# Reshaping a minibinder against a response regulator

The starting design is a 65-residue minibinder that lays its first and third helices against a response regulator from *Albibacillus kandeliae*, or possibly one domain of that protein.

Target sequence: MQIQRGTEFGEQLYLMRVLHVDDDEFIGELVRMSLVELGGFEVLQCTDGQSAISAVETFRPQVLLLDFNMPGMTGAEVLSAIREKAEFQDTPALFLTAICSDKLTEELAGLKVSKVITKPVDFIKLPEMVKEACKTRS

Starting binder: SLKEAARIFLRRLKRSRGRSREEIMELFEEFERELEAEDEDGEEKEYFYQMAEQFFYVAEYIYLP

Co-folded model of the target and the binder:
Amino acid sequence: MQIQRGTEFGEQLYLMRVLHVDDDEFIGELVRMSLVELGGFEVLQCTDGQSAISAVETFRPQVLLLDFNMPGMTGAEVLSAIREKAEFQDTPALFLTAICSDKLTEELAGLKVSKVITKPVDFIKLPEMVKEACKTRS
Amino acid sequence: SLKEAARIFLRRLKRSRGRSREEIMELFEEFERELEAEDEDGEEKEYFYQMAEQFFYVAEYIYLP
């Protein structure tokens, strides 16, 4: 929480906001180190789908990074619920998943997804993948 | 337990922001010693060794010039 403010110039940039949803706390910390420390993103970590849906209007993410297999709700169900809100209809979404299954393929059919990344991911390259997703709005 | 050792490691890592690279490296070395000292659950131990390796890899990249 260190803030450099009023130190002679106002060229400070705001951070791109990433909502990350994964029930594995260790994956969560790896993503945080990658995206915050290396990539300069602001990241909100949620460990379940309902928490993510509840947080989205306050956090206002610019990109979603979703696990698919989670207790209670799949990542596809989370994405659908978030995109029911007009503000987030076009929010880019990436999936970070252990397995690319037929169920995942079927549930993502008809959903606009920027990328499906299979674990293990190269966490050094993850920030670039997220930046690419933000550019595909066009 | 392995999971509890990993949680302690994560707690320490989260509090290490602003510390030197050497201090971060010591945290990883301590965590790896804890993993090596735990009993023989090979699948769980392997998961946490792989996780530790990924943490180390990312941390080194962050601190390289």

Binder Phe55 sits mid-interface, against target Phe26, Glu29, Leu30 and Met33. Around this largely hydrophobic center, binder Arg7 and Arg17 form salt bridges with target Glu25 and Glu37, respectively, while binder Tyr47 hydrogen-bonds to target Asp24.

Every structure and every verdict on binding here comes from computation, not experiment. Each trial makes several swaps in the baseline, the best design so far.

## L10I/R17I/F55D/A59P

What does L10I/R17I/F55D/A59P do? It is strongly disfavored by the calculation, which finds no reliable pose. Ile17 cannot keep the salt bridge to target Glu37, and Asp55 brings negative charge to a hydrophobic patch beside target Glu29. Proline may also distort helix 3.

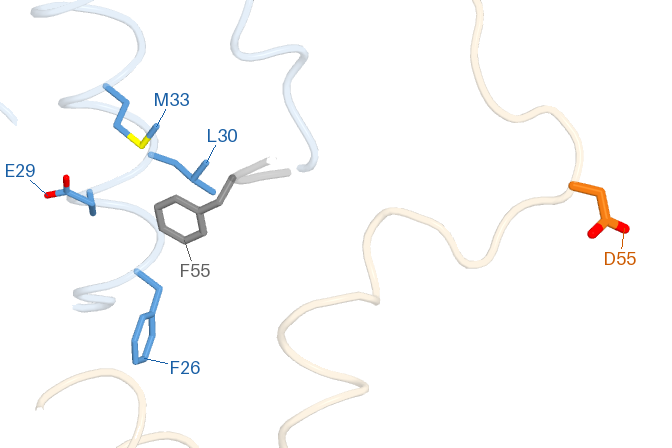
F55D is overlaid on the earlier pose near target Phe26, Glu29, Leu30 and Met33, with the old side chain gray, the new one orange and target residues blue. These views use one predicted model apiece and draw its polar contacts as dashes; only those that persist from model to model count as bonds in the text.

## A6G/Q54I/Y61F

How does A6G/Q54I/Y61F fare? It is far inferior by the score, and its placement is uncertain. In the baseline, Ala6 meets target Phe26, Gln54 meets target Leu30 and Phe123, and Tyr61 meets target Leu38 and Ile124. Flexible glycine may loosen helix 1, and branched isoleucine may fit poorly where glutamine lay.

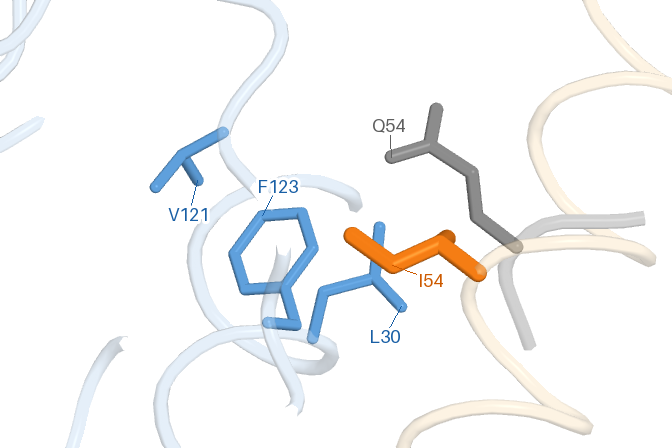
Q54I is laid onto the earlier pose beside target Leu30, Val121 and Phe123.

## L13V/Y47A/F55K/V58Y

What would you expect of L13V/Y47A/F55K/V58Y? It is predicted to destabilize the complex greatly, leaving no dependable arrangement. Ala47 cannot hydrogen-bond to target Asp24 as tyrosine did, and Lys55 replaces the central ring with a charge. Tyr58 may crowd target Met33 and Phe123, where valine fitted.

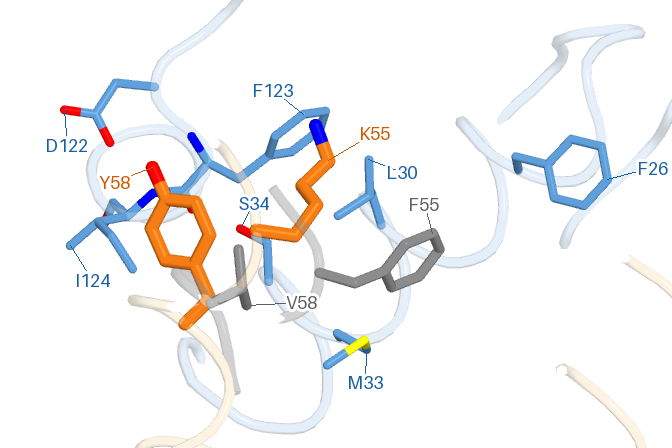
V58Y/F55K is superimposed on the earlier pose among target Phe26, Leu30, Met33 and Phe123.

## Y47L/Q54L/F55Y/Y57E

Where does Y47L/Q54L/F55Y/Y57E land? It is heavily disfavored by the calculation and cannot be placed reliably. Leu47 lacks the hydroxyl that reached target Asp24, while Tyr55 adds one in mostly nonpolar surroundings. Glu57 puts charge where a ring touched target Ile124. Any of these could contribute.

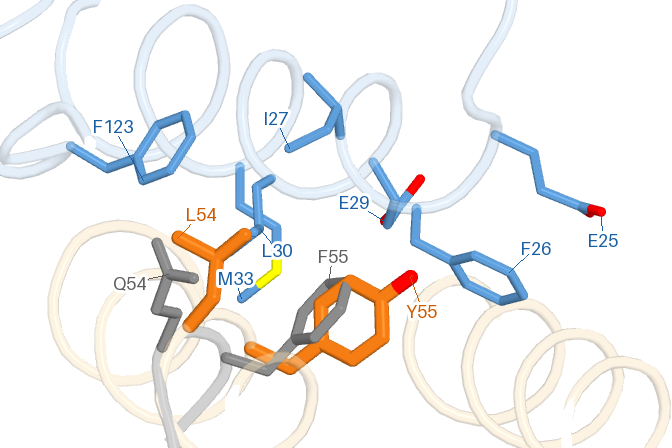
Q54L/F55Y is mapped onto the earlier pose near target Phe26, Leu30, Met33 and Phe123.

## A6M/R21K/M51L

What follows from A6M/R21K/M51L? The variant is superior by the score and becomes the baseline. Met6 touches target Phe26 as alanine did, perhaps covering the ring more fully. Leu51 keeps target Phe26 but gives up Ile27 and Leu30, and binder Val58 loses target Phe123. Position 21, on helix 2, has no lasting target contact either way. The contacts alone do not explain the gain.

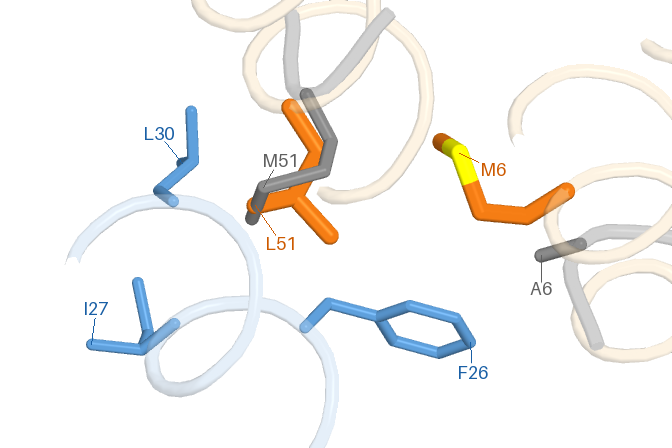
M51L/A6M appears with target Phe26, Ile27 and Leu30.

## M6Y/L51V/Y57F

How does M6Y/L51V/Y57F compare? It is much inferior by the score. Tyr6 still meets target Phe26, but the shorter Val51 only grazes that ring, and binder Phe55 loses it. Phe57 stays against target Ile124 but lacks the baseline tyrosine's hydrogen bond to target Asp122. Thinner packing and the missing bond are plausible causes.

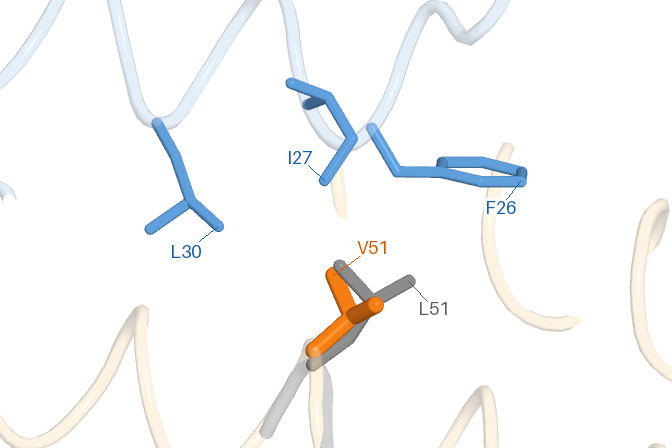
L51V is shown beside target Phe26, Ile27 and Leu30.

## L10F/F55Y/A59E

Which way does L10F/F55Y/A59E go? It is predicted to destabilize the complex severely, and no convincing pose emerges. Leu10 and Phe55 both rested on target Phe26, so enlarging them may crowd it. Glu59 adds an acid where alanine brushed target Met33, on an already acidic helix.

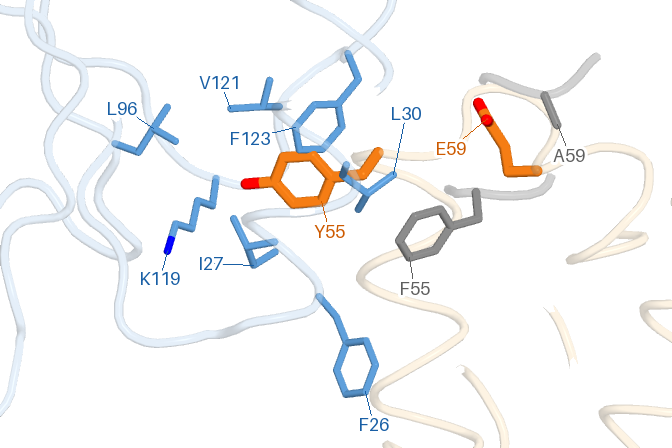
F55Y/A59E is overlaid on the earlier pose with target Phe26, Ile27, Leu30 and Phe123.

## M6K/F55L/I62A/Y63L

What happens with M6K/F55L/I62A/Y63L? The calculation strongly disfavors it and leaves its position unresolved. Lys6 brings charge to a site facing target Phe26. The other swaps shrink three side chains that touched target Met33 in the baseline, probably removing too much hydrophobic surface.

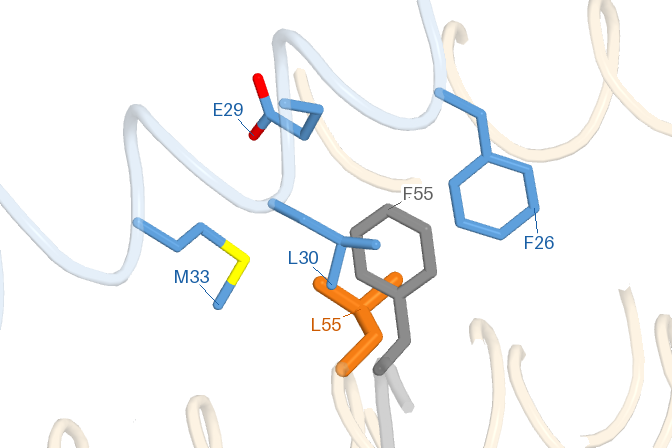
F55L is drawn with target Phe26, Glu29, Leu30 and Met33.

## M6Y/L51Y/Q54M

And M6Y/L51Y/Q54M? This set is far inferior by the score, with no trustworthy pose. Met6 and Leu51 both contacted target Phe26, and two tyrosines may be too bulky there. Met54 also removes a polar amide beside target Leu30, so the cause remains open.

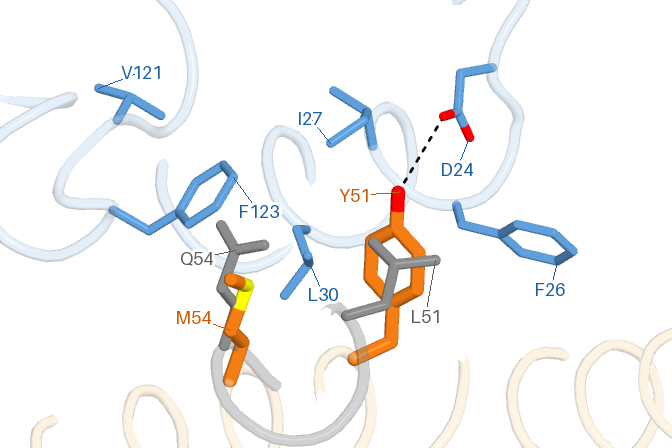
L51Y/Q54M appears among target Phe26, Ile27, Leu30 and Phe123.

## E23V/Y61K/L64F/P65N

What does E23V/Y61K/L64F/P65N bring? It is favored by the calculation and carries forward as the baseline. Lys61 keeps tyrosine's contacts with target Leu38 and Ile124, presumably through its hydrocarbon stem, and its charge may suit this acidic face. The other three positions make no steady target contact before or after. Binder Gln54 gains target Phe123, while binder Tyr57 and Tyr63 lose target Ile124 and Met33, respectively. No single swap can take the credit.

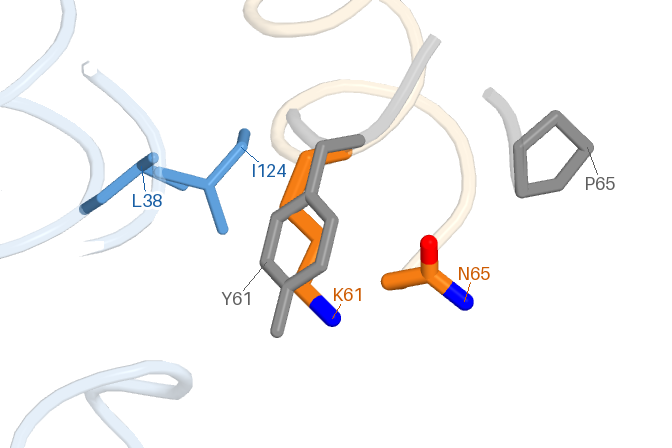
Y61K/P65N is shown with target Leu38 and Ile124.

## K3L/F55P/V58Q/K61E

How does K3L/F55P/V58Q/K61E turn out? It is predicted to destabilize the complex greatly, and the binder finds no clear seat. Pro55 removes the central ring and probably disrupts helix 3. Gln58 brings polarity to a site facing target Met33 and Phe123, and Glu61 reverses a charge beside an acidic surface.

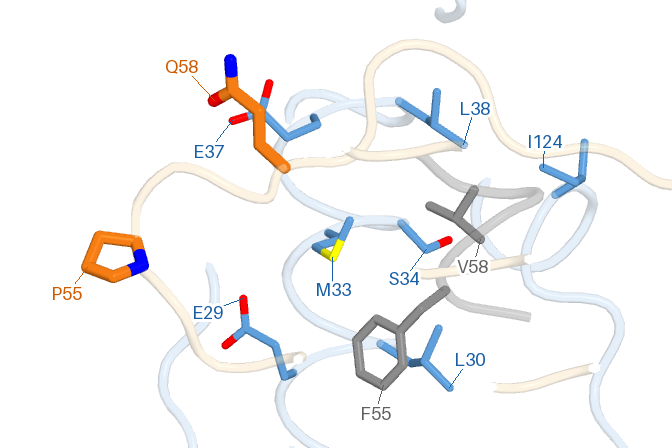
F55P/V58Q is laid onto the earlier pose near target Glu29, Leu30, Met33 and Ser34.

## S16A/F55M/A59K

What about S16A/F55M/A59K? It is inferior by the score. Met55 keeps target Leu30 and Met33 but loses Phe26 and Glu29. Lys59 packs against target Met33, which alanine only brushed, and forms a salt bridge with target Glu37. However, binder Lys14 loses its bridge to target Glu29, and binder Ile62 leaves target Met33. The losses apparently outweigh the new ion pair.

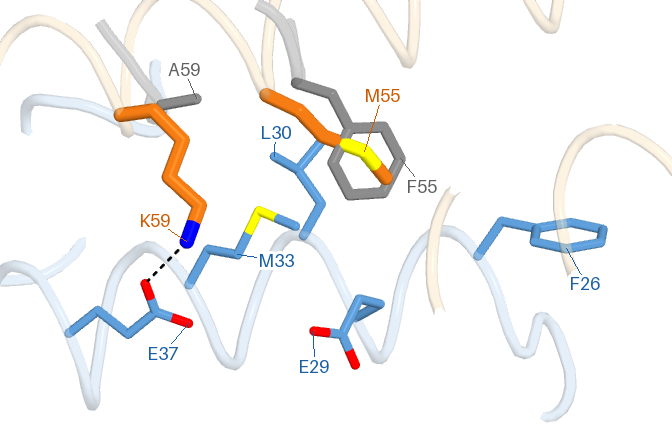
F55M/A59K is drawn beside target Phe26, Glu29, Leu30, Met33 and Glu37.

## R7M/L51F/F55M/I62V

Where would you place R7M/L51F/F55M/I62V? It is strongly disfavored by the calculation. The pose shifts, and Phe51 reaches beyond target Phe26 to Leu30, Pro120 and Phe123. Meanwhile, Met7 forfeits the salt bridge to target Glu25, Met55 loses target Phe26, and Val62 loses target Met33. Binder Tyr47 also loses its hydrogen bond to target Asp24. Wider packing at one site seems not to repay disruption elsewhere.

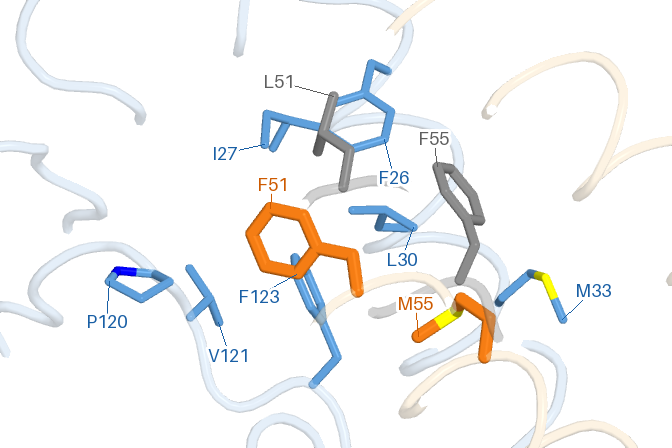
F55M/L51F appears with target Phe26, Leu30, Met33, Pro120 and Phe123.

## R7W/Q54Y/K61I/N65Y

What is the effect of R7W/Q54Y/K61I/N65Y? It is predicted to destabilize the complex. Tyr54 preserves glutamine's contacts with target Leu30 and Phe123, along with its hydrogen bond to the backbone of target Val121. Trp7 touches target Glu25 but cannot form a salt bridge, and Ile61 keeps target Ile124 while losing Leu38. Removing two positive charges may account for part of the cost.

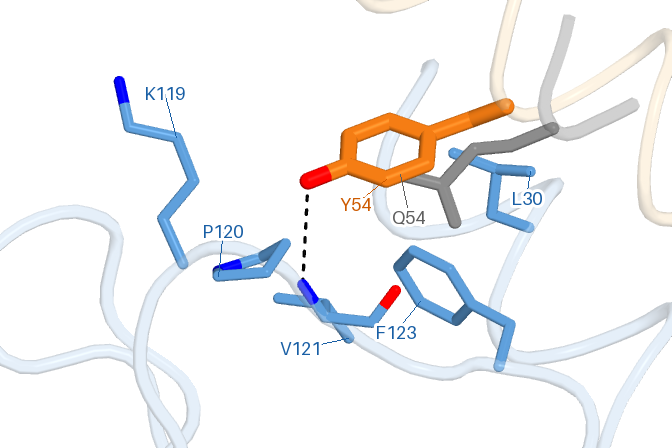
Q54Y is shown near target Leu30, Val121 and Phe123.

## E32I/D41S/F55M

How does E32I/D41S/F55M measure up? It is about level by the score, so the baseline stays. Binder positions 32 and 41 make no persistent target contact. Met55 holds target Phe26 and Leu30 but lets go of Glu29 and Met33. Methionine therefore seems tolerable in this setting, perhaps because it retains target Phe26, which it lost in the earlier F55M variants.

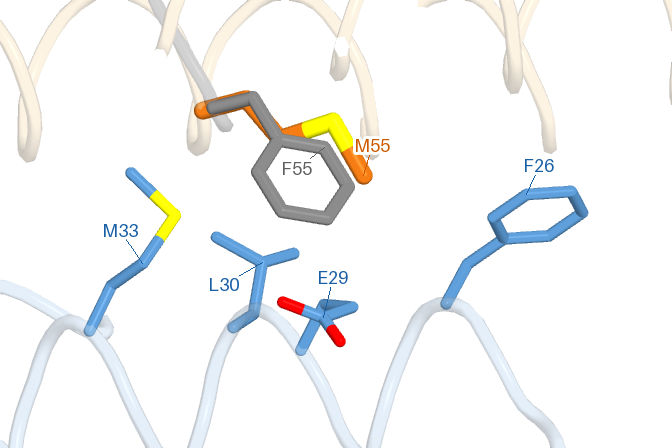
F55M is drawn among target Phe26, Glu29, Leu30 and Met33.

## K3Y/L10Y/R17N/V58A

What comes of K3Y/L10Y/R17N/V58A? It is far inferior by the score and has no credible pose. Lys3 and Leu10 both touched target Phe26, where paired tyrosines may again be too large. Asn17 cannot form the salt bridge to target Glu37, and Ala58 offers less surface to target Met33 and Phe123.

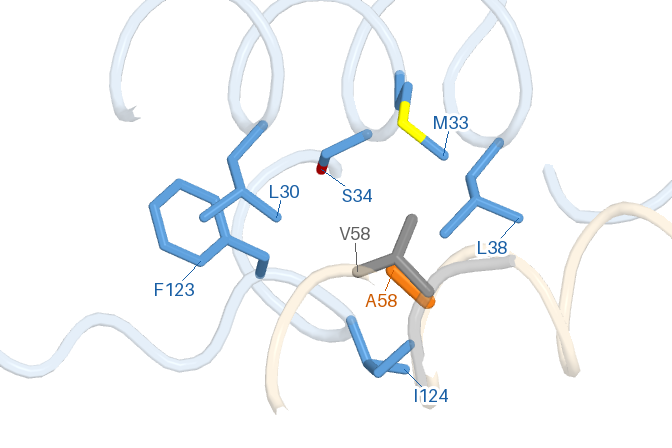
V58A is superimposed on the earlier pose beside target Leu30, Met33 and Phe123.

## The resulting design

The best design combines A6M/R21K/M51L with E23V/Y61K/L64F/P65N. It is far superior to the start by the score, and its interface is predicted with confidence.

Final binder: SLKEAMRIFLRRLKRSRGRSKEVIMELFEEFERELEAEDEDGEEKEYFYQLAEQFFYVAEKIYFN

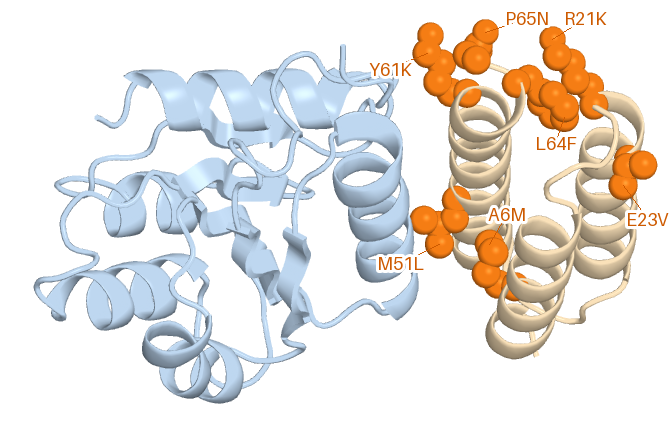
The whole final complex shows the target in pale blue, the binder in pale orange and the side chains that differ from the start as orange spheres.

## What this target wants

The predictions favor close hydrophobic packing around target Phe26, supplied by binder Met6, Leu10, Phe48, Leu51 and Phe55. Phe55 also spans target Leu30 and Met33, and methionine in its place at best draws level. Farther along helix 3, aliphatic Val58 and Ile62 together cover target Met33, Leu38 and Phe123.

At the rim, the predictions favor positive side chains: binder Arg7, Lys14 and Arg17 pair with target Glu25, Glu29 and Glu37, while binder Lys61 lies against target Leu38 and Ile124. Hydrogen-bonding side chains at binder positions 47 and 54 reach target Asp24 and the Val121 backbone.

Because the swaps come in groups, the cautions are inferences. The calculations argue against charge at binder position 55, proline within helix 3, extra aromatic bulk around target Phe26, trimming the central hydrophobic side chains, and giving up the rim's salt bridges.